Editing a nanobody against an EfeO-type cupredoxin-like protein

The target is an EfeO-type cupredoxin-like domain-containing protein from Alphaproteobacteria.

Target sequence: MLYFMICALAAALPAYAGGFVEVDLIIKDHKFHPETLKLPAGKKIRITVHNQDSTIEEFESIDLKREKIVLGNSKARVILAPLKPGTYKFFGEFHEETAQGKIVVEQETGKDV

Starting nanobody, numbered sequentially along the chain: QVQLQESGGGLVQPGGSLRLSCAASGFTLDSVLDSWVRQAPGEGREWVSSIKVSSGRTFYAKSVKGRFTIARDNVKNTLYLLMDSLKSDDTAVYYCAKQGDDDDYGGISWGQGTQVTVSS

A model of the two together, with the target as the first chain:
């Protein structure tokens, strides 16, 4: 896939749809992109995981209690309930040595004033 | 919560056949993607096959395509794997997985596994 728009600098820019903050996460070369996904606290999140590899992968997080298989050249969505600020690790079990990532949840500044 | 149990594993000679089944206990689990995954001793998990529940579309790993057939009984919500022309490389514990809708916070339900051993 030559379209890097999903992997571009805007991968961490959430969008609102149907009451969810929408975010993209890419699997390519048995790695997650971005490896660090920044999300706002206290919001429902929908992560669309795009697997650009031909091999199967998984989004798995013990911290979030979430696990989704993502077929090769396919996508799946992961829904997160509102989270407290913190760091939540995730990985792909089929390529554990390379498919590692984390979600960093931060309180939105300027909304607390 | 739903518990999944595989059955139909066992010892078989090369060239033989087995049929694995995966049944749920408890409340009905609504899934959108059902899969078979295997794990040989000392190896990581290897995907074998998947079926999309709504469309019936099937997907196979290259190592099993043409030899294995995934199927569902939609009434019983039972998942099957028909394995033909078995080879020693197919020796593994076979797990079923049922993955819920995107709006399902729960994720994947895994079975306990059934051993398949192919030896001469």
């Amino acid at each position: 896939m030559l379209y890097f728009m999903i992997c571009a600098l805007a991968a961490a820019l959430p969008a609102y749809a149907g009451g969810f903050v929408e975010v993209d996460l890419i699997i390519k070369d048995h790695k997650f992109h971005p490896e660090t996904l920044k999300l706002p606290a206290g919001k429902k999140i929908r992560i669309t995981v795009h697997n650009q590899d031909s091999t199967i992968e998984e989004f798995e997080s013990i911290d979030l209690k979430r696990e989704k298989i993502v077929l090769g050249n396919s996508k799946a969505r992961v829904i997160l309930a509102p989270l407290k600020p913190g760091t939540y690790k995730f990985f792909g079990e089929f390529h554990e040595e390379t498919a590692q990532g984390k979600i960093v949840v931060e309180q939105e500044t300027g909304k607390d004033v | 919560q739903v518990q999944l149990q595989e059955s139909g594993g066992g010892l078989v000679q090369p060239g033989g056949s087995l049929r694995l089944s995966c049944a749920a206990s408890g409340f009905t689990l609504d899934s959108v993607l059902d899969s078979w995954v295997r794990q040989a001793p000392g190896e990581g998990r290897e995907w074998v096959s998947s079926i999309k529940v709504s469309s019936g579309r099937t997907f196979y790993a290259k190592s099993v395509k043409g030899r294995f057939t995934i199927a569902r009984d939609n009434v019983k919500n039972t998942l099957y794997l028909l394995m033909d022309s078995l080879k020693s490389d197919d020796t593994a514990v076979y797990y079923c997985a049922k993955q819920g809708d995107d709006d399902d916070y729960g994720g994947i339900s895994w079975g306990q596994g059934t051993q398949v051993t192919v030896s001469s």

All structures and binding changes are a model's predictions for each variant, not measurements.

The first step makes the binder edits F59S and G106T: no change in predicted binding. Serine gives up most of the contact that F59, in CDR2, makes with target L71, while position 106 in CDR3 finds no lasting partner as glycine or threonine. The ring at 59 appears dispensable here, and the starting design remains the reference, the best design so far.

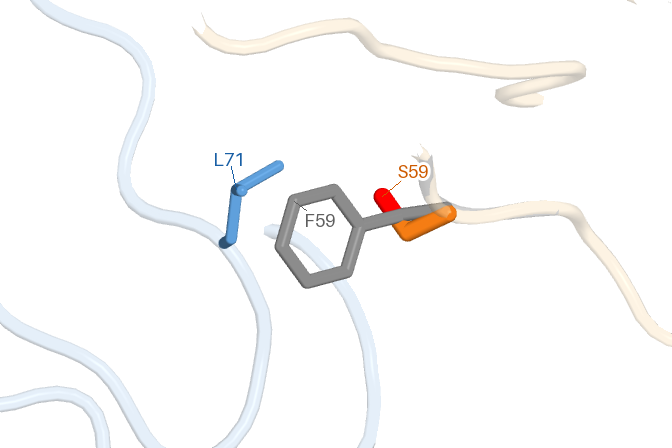
F59S beside target L71, with the old side chain gray, the new one orange and the target blue. Each close-up shows one of several predicted models, with close polar atoms joined by dashes; the text counts only contacts that most of the models share.

Predicted affinity for the S35L and Q99W variant goes down sharply. In the reference, S35 in CDR1 grazes target I69, while Q99 in CDR3 lies against target K68 and I69 and hydrogen bonds to the I69 backbone. The variant cannot be placed reliably, perhaps because the larger side chains crowd this strand.

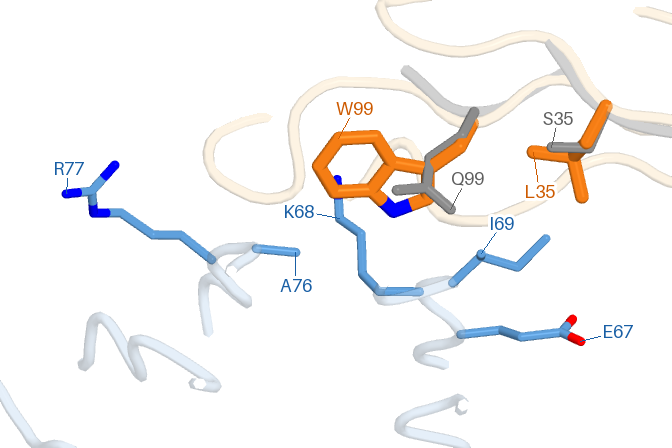
Q99W and S35L, superposed on the reference near target E67, K68 and I69.

The G100Y and G106D variant is thought to be better able to bind the target. Position 100 keeps its backbone hydrogen bond to target K68. Where glycine had no partner, D106 forms a salt bridge with K68, rests against target I79 and hydrogen bonds to its backbone. These gains plausibly outweigh the loss of binder D101's bond to K68 and binder D102's packing and salt bridge with target R77, although neither edit is tested alone. Both enter the reference.

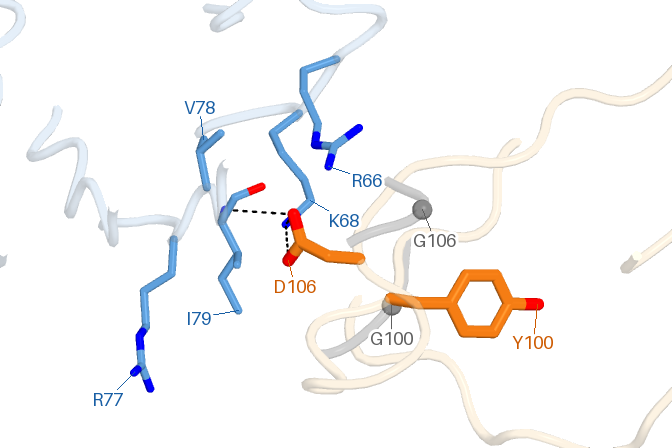
G106D and G100Y in superposition, with target R66, K68, R77 and I79.

Next come D101F and G107D in CDR3: a much worse predicted binder. Phenylalanine loosens the contact of position 101 with target R77, and D107 only brushes target K65 and E67. Binder Y100 loses its bond to target K68, and framework W47 leaves target L71. An acid near E67, or the loss of a flexible glycine, may displace the loop.

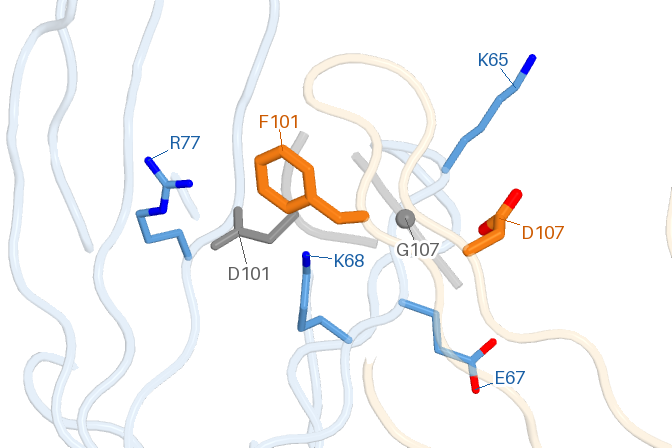
D101F and G107D with target K65, E67, K68 and R77.

Predicted affinity for the K52L and D106E variant falls steeply. L52 in CDR2 sits more firmly on target L71 than lysine does. E106 retains the salt bridge to target K68 but loses the hydrogen bond to the target I79 backbone, and binder W47 and Y100 lose the same contacts as in the previous step. Charge alone may be insufficient at 106, with the shorter aspartate fitting better.

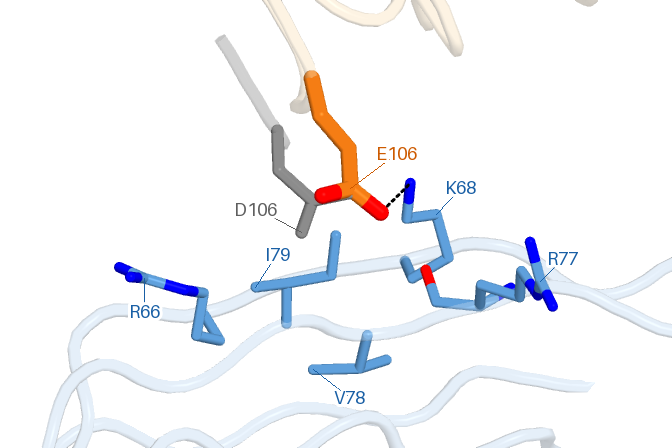
D106E with target R66, K68 and I79.

The S54D and I108L variant is expected to be better able to bind the target. Position 54 in CDR2 has no persistent contact before or after. L108 in CDR3 lies against target E67 and I69, as isoleucine does, but adds a backbone-to-backbone hydrogen bond with E67, while binder D101 gains a salt bridge to target K68. Leucine branches farther from the main chain, which may let the backbones approach. Both edits are carried forward.

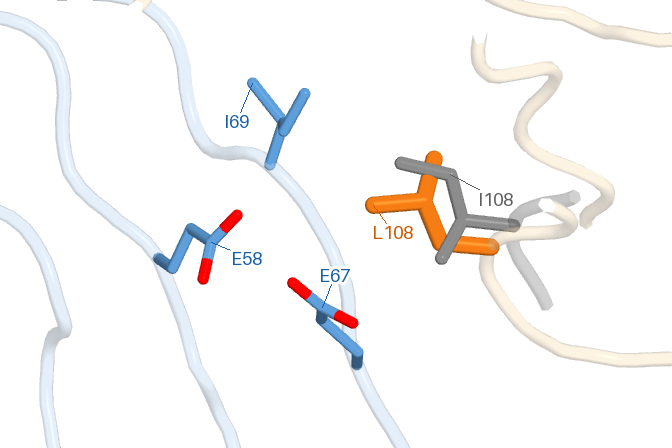
I108L with target E58, E67 and I69.

L33I and L108Y follow: a far worse binder in the prediction. In the reference, L33 in CDR1 covers target I69 and L71, and L108 meets target E67 and I69. The variant has no dependable binding position, so its contacts cannot explain the loss, though both edits reshape the cover over the hydrophobic I69.

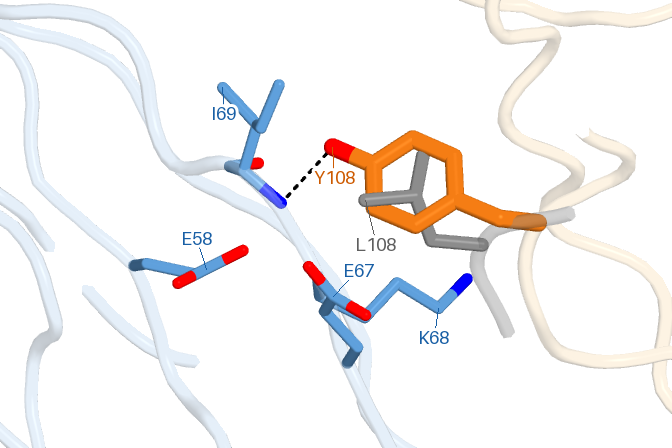
L108Y with target E58, E67, K68 and I69.

Predicted affinity for the L33F and D106I variant drops greatly. D106 now pairs with both target R66 and K68 in the reference, and isoleucine can supply neither its charge nor a side-chain hydrogen bond. Phenylalanine also adds bulk beside target I69 and L71. Either could explain why no convincing complex emerges.

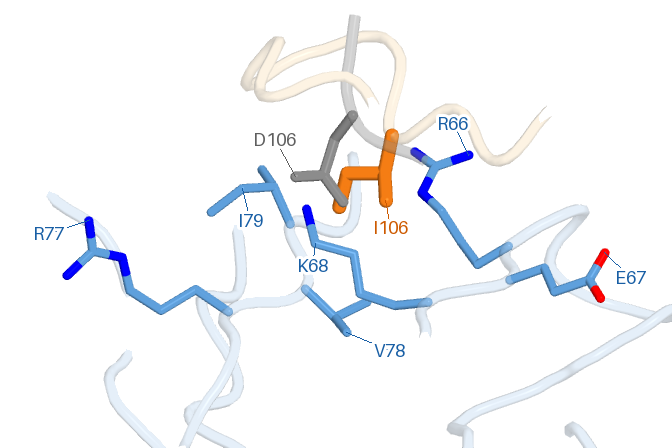
D106I with target R66, K68 and I79.

The D106F and G107W variant is thought to be much less able to bind the target. It removes the acid facing target R66 and K68 and puts a large ring where glycine skims target E67 and K68. Its placement is uncertain, so lost charge pairing and crowding are only possible causes.

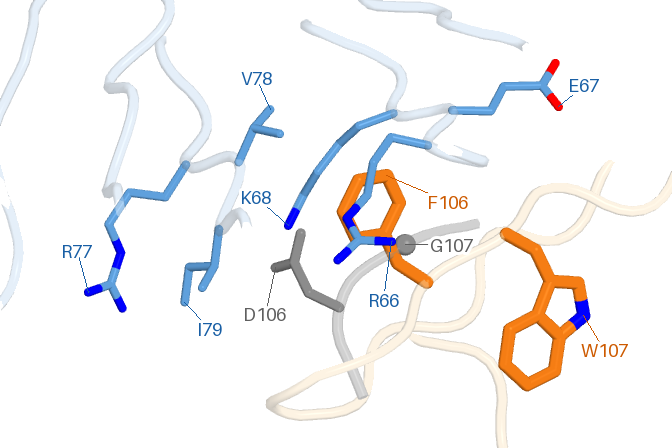
D106F and G107W with target R66, E67, K68 and I79.

The next step pairs L33F with K52N: a much worse predicted binder. F33 keeps target L71 but loses the contact that leucine makes with target I69. K52 rests on L71 in the current reference, whereas the shorter asparagine has no stable partner. Both edits seem to thin the cover over this hydrophobic patch.

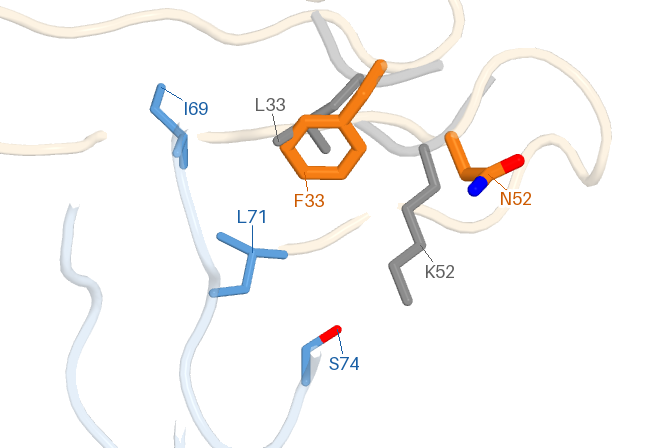
L33F and K52N with target I69, L71 and S74.

Predicted affinity for the Y100F and L108I variant goes down. F100 preserves the backbone bond to target K68, but I108, while still touching target E67 and I69, loses the backbone bond to E67. A new contact between binder D106 and target V78 does not compensate. This reversal supports leucine at 108, although the missing tyrosine hydroxyl may also matter.

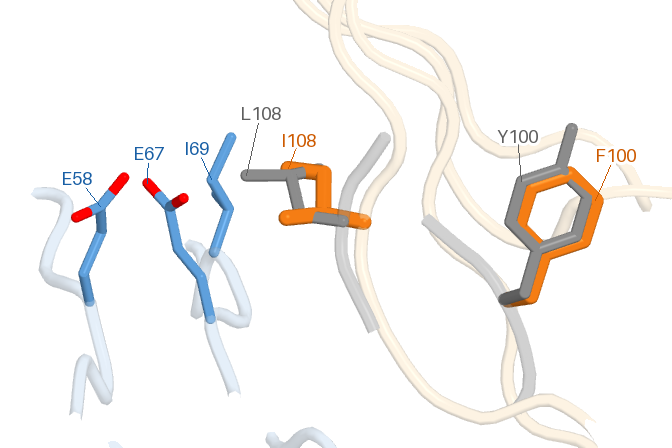
L108I and Y100F with target E58, E67 and I69.

The S35Y and D106F variant is expected to be far less able to bind the target. A large ring replaces the small serine beside target I69, and another replaces the aspartate that holds target R66, K68 and I79. No reliable arrangement is found, and the two effects cannot be separated.

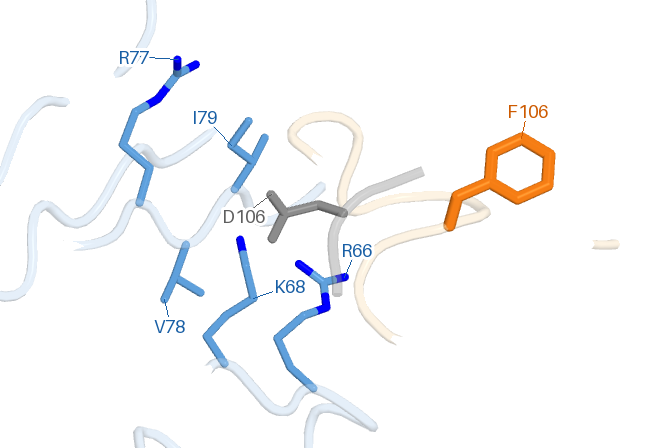
D106F, superposed on the reference near target R66, K68 and I79.

K52F is made alone: a better predicted binder. Both side chains lie against target L71, but phenylalanine offers a broad, uncharged face that probably suits leucine better. Binder D106 also gains contact with target V78. Here the improvement belongs to a single edit, and F52 joins the reference.

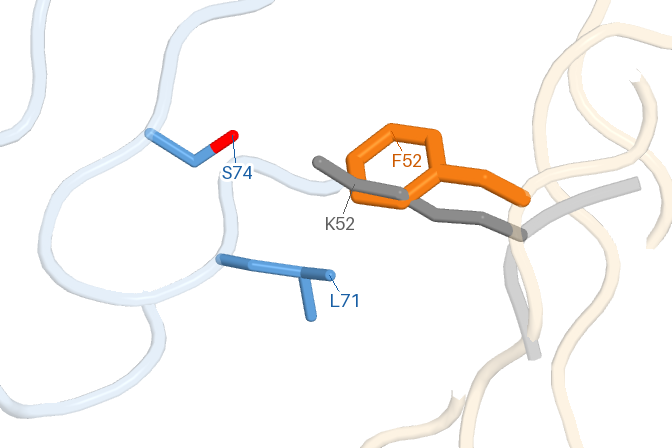
K52F with target L71 and S74.

Predicted affinity for the L33I and Y100T variant goes down sharply. The reference uses L33 against target I69 and L71, and the Y100 backbone against target K68. Both replacements branch close to the main chain and might distort these contacts, but the modelled complex is too uncertain to show how.

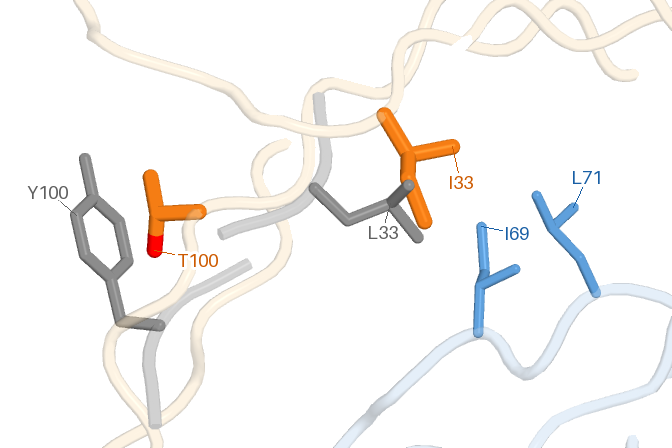
L33I and Y100T with target I69 and L71.

S35Y on its own is thought to leave the binder much less able to bind the target. Tyrosine presses against target I69, which serine hardly reaches, so the added contact does not explain the loss. The ring may disturb neighboring binder residues, a reading consistent with the earlier variants that enlarge position 35.

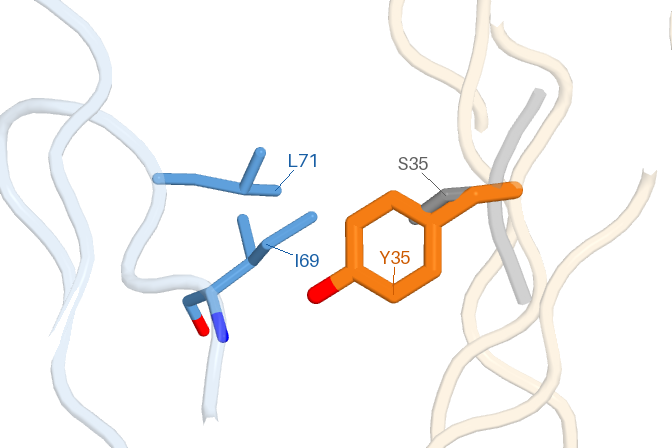
S35Y with target I69 and L71.

S50Y and F59L come next, both in CDR2: a far worse predicted binder. S50 and F59 each touch target L71 in the reference, and the variant cannot be positioned with confidence. Since serine is tolerated at 59 in the first step, crowding by Y50 is the likelier cause, though it is not isolated.

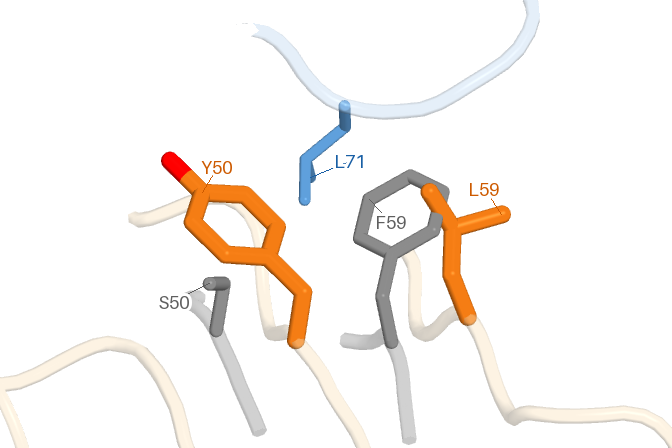
F59L and S50Y with target L71.

Predicted affinity for the S50I and Q99I variant falls steeply. Isoleucine adds bulk at 50 beside target L71, and at 99 it lacks the amide with which glutamine can bond to the target I69 backbone. With no trustworthy structure for the variant, either remains a possible cause.

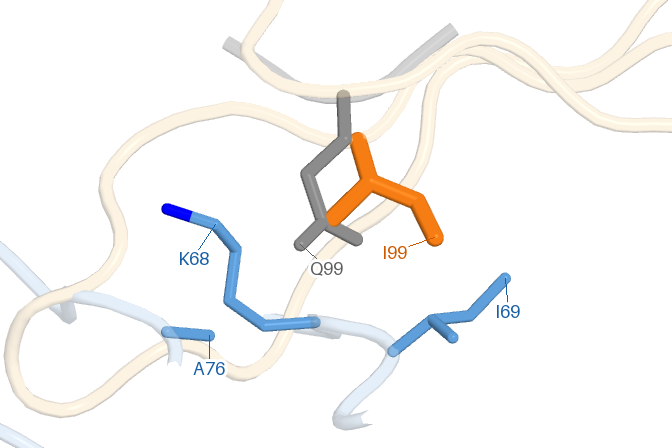
Q99I, superposed on the reference near target K68, I69 and A76.

The D103I and L108Y variant is expected to be much less able to bind the target. Position 103 in CDR3 leaves target F20 for target K44, I79 and A81, and its backbone bonds to target R66. Y108 lies along target E67, K68 and I69, trading the backbone pairing with E67 for a hydrogen bond to the I69 backbone. The new contacts suggest a rearranged loop that fits less well overall, and the reference stands.

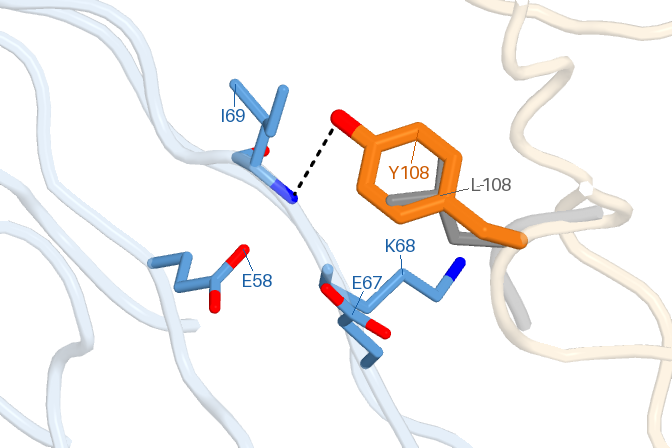
L108Y with target E58, E67, K68 and I69.

The best design overall carries K52F, S54D, G100Y, G106D and I108L. It is predicted to bind far better than the starting nanobody, with moderate confidence in the modelled interface.

Final sequence: QVQLQESGGGLVQPGGSLRLSCAASGFTLDSVLDSWVRQAPGEGREWVSSIFVDSGRTFYAKSVKGRFTIARDNVKNTLYLLMDSLKSDDTAVYYCAKQYDDDDYDGLSWGQGTQVTVSS

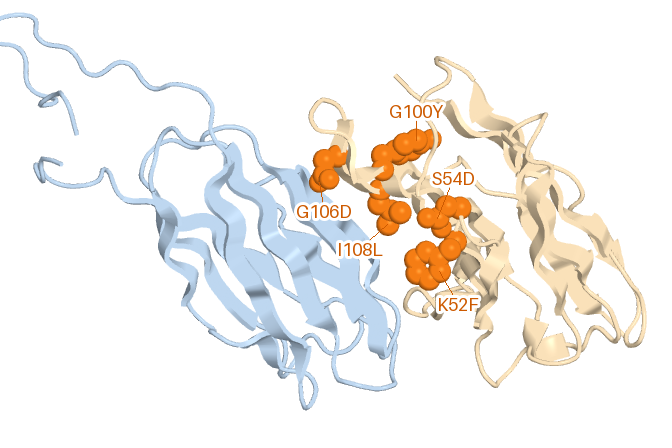
The final complex, with the target pale blue, the binder pale orange and the side chains changed from the start as orange spheres.

The predictions favor a binder whose CDR3 follows the target strand from R66 to I69. Aspartate at binder position 106 pairs with target R66 and K68 and reaches the I79 backbone, leucine at 108 permits backbone pairing with target E67, and glutamine at 99 bonds to the target I69 backbone. Binder Y100 holds target K68 through its main chain, so the role of its ring is unresolved. Around target I69 and L71, the favored cover is hydrophobic, with leucine at 33 and phenylalanine at 52 beside small serines at 35 and 50. The unedited framework completes the interface, with R45 pairing with target E60, E67 and E93, W47 covering target I56, L71 and F94, and W110 bonding to target E67.

The predictions disfavor bulk at binder position 35 and, on the weaker evidence of paired edits, bulk at 50 or 107, a ring or an early branch at 33 or 108, and replacement of Q99 or D106. Added contact is not enough on its own: the favored side chains match the local charge or hydrophobicity while leaving the backbone hydrogen bonds along the target strand intact.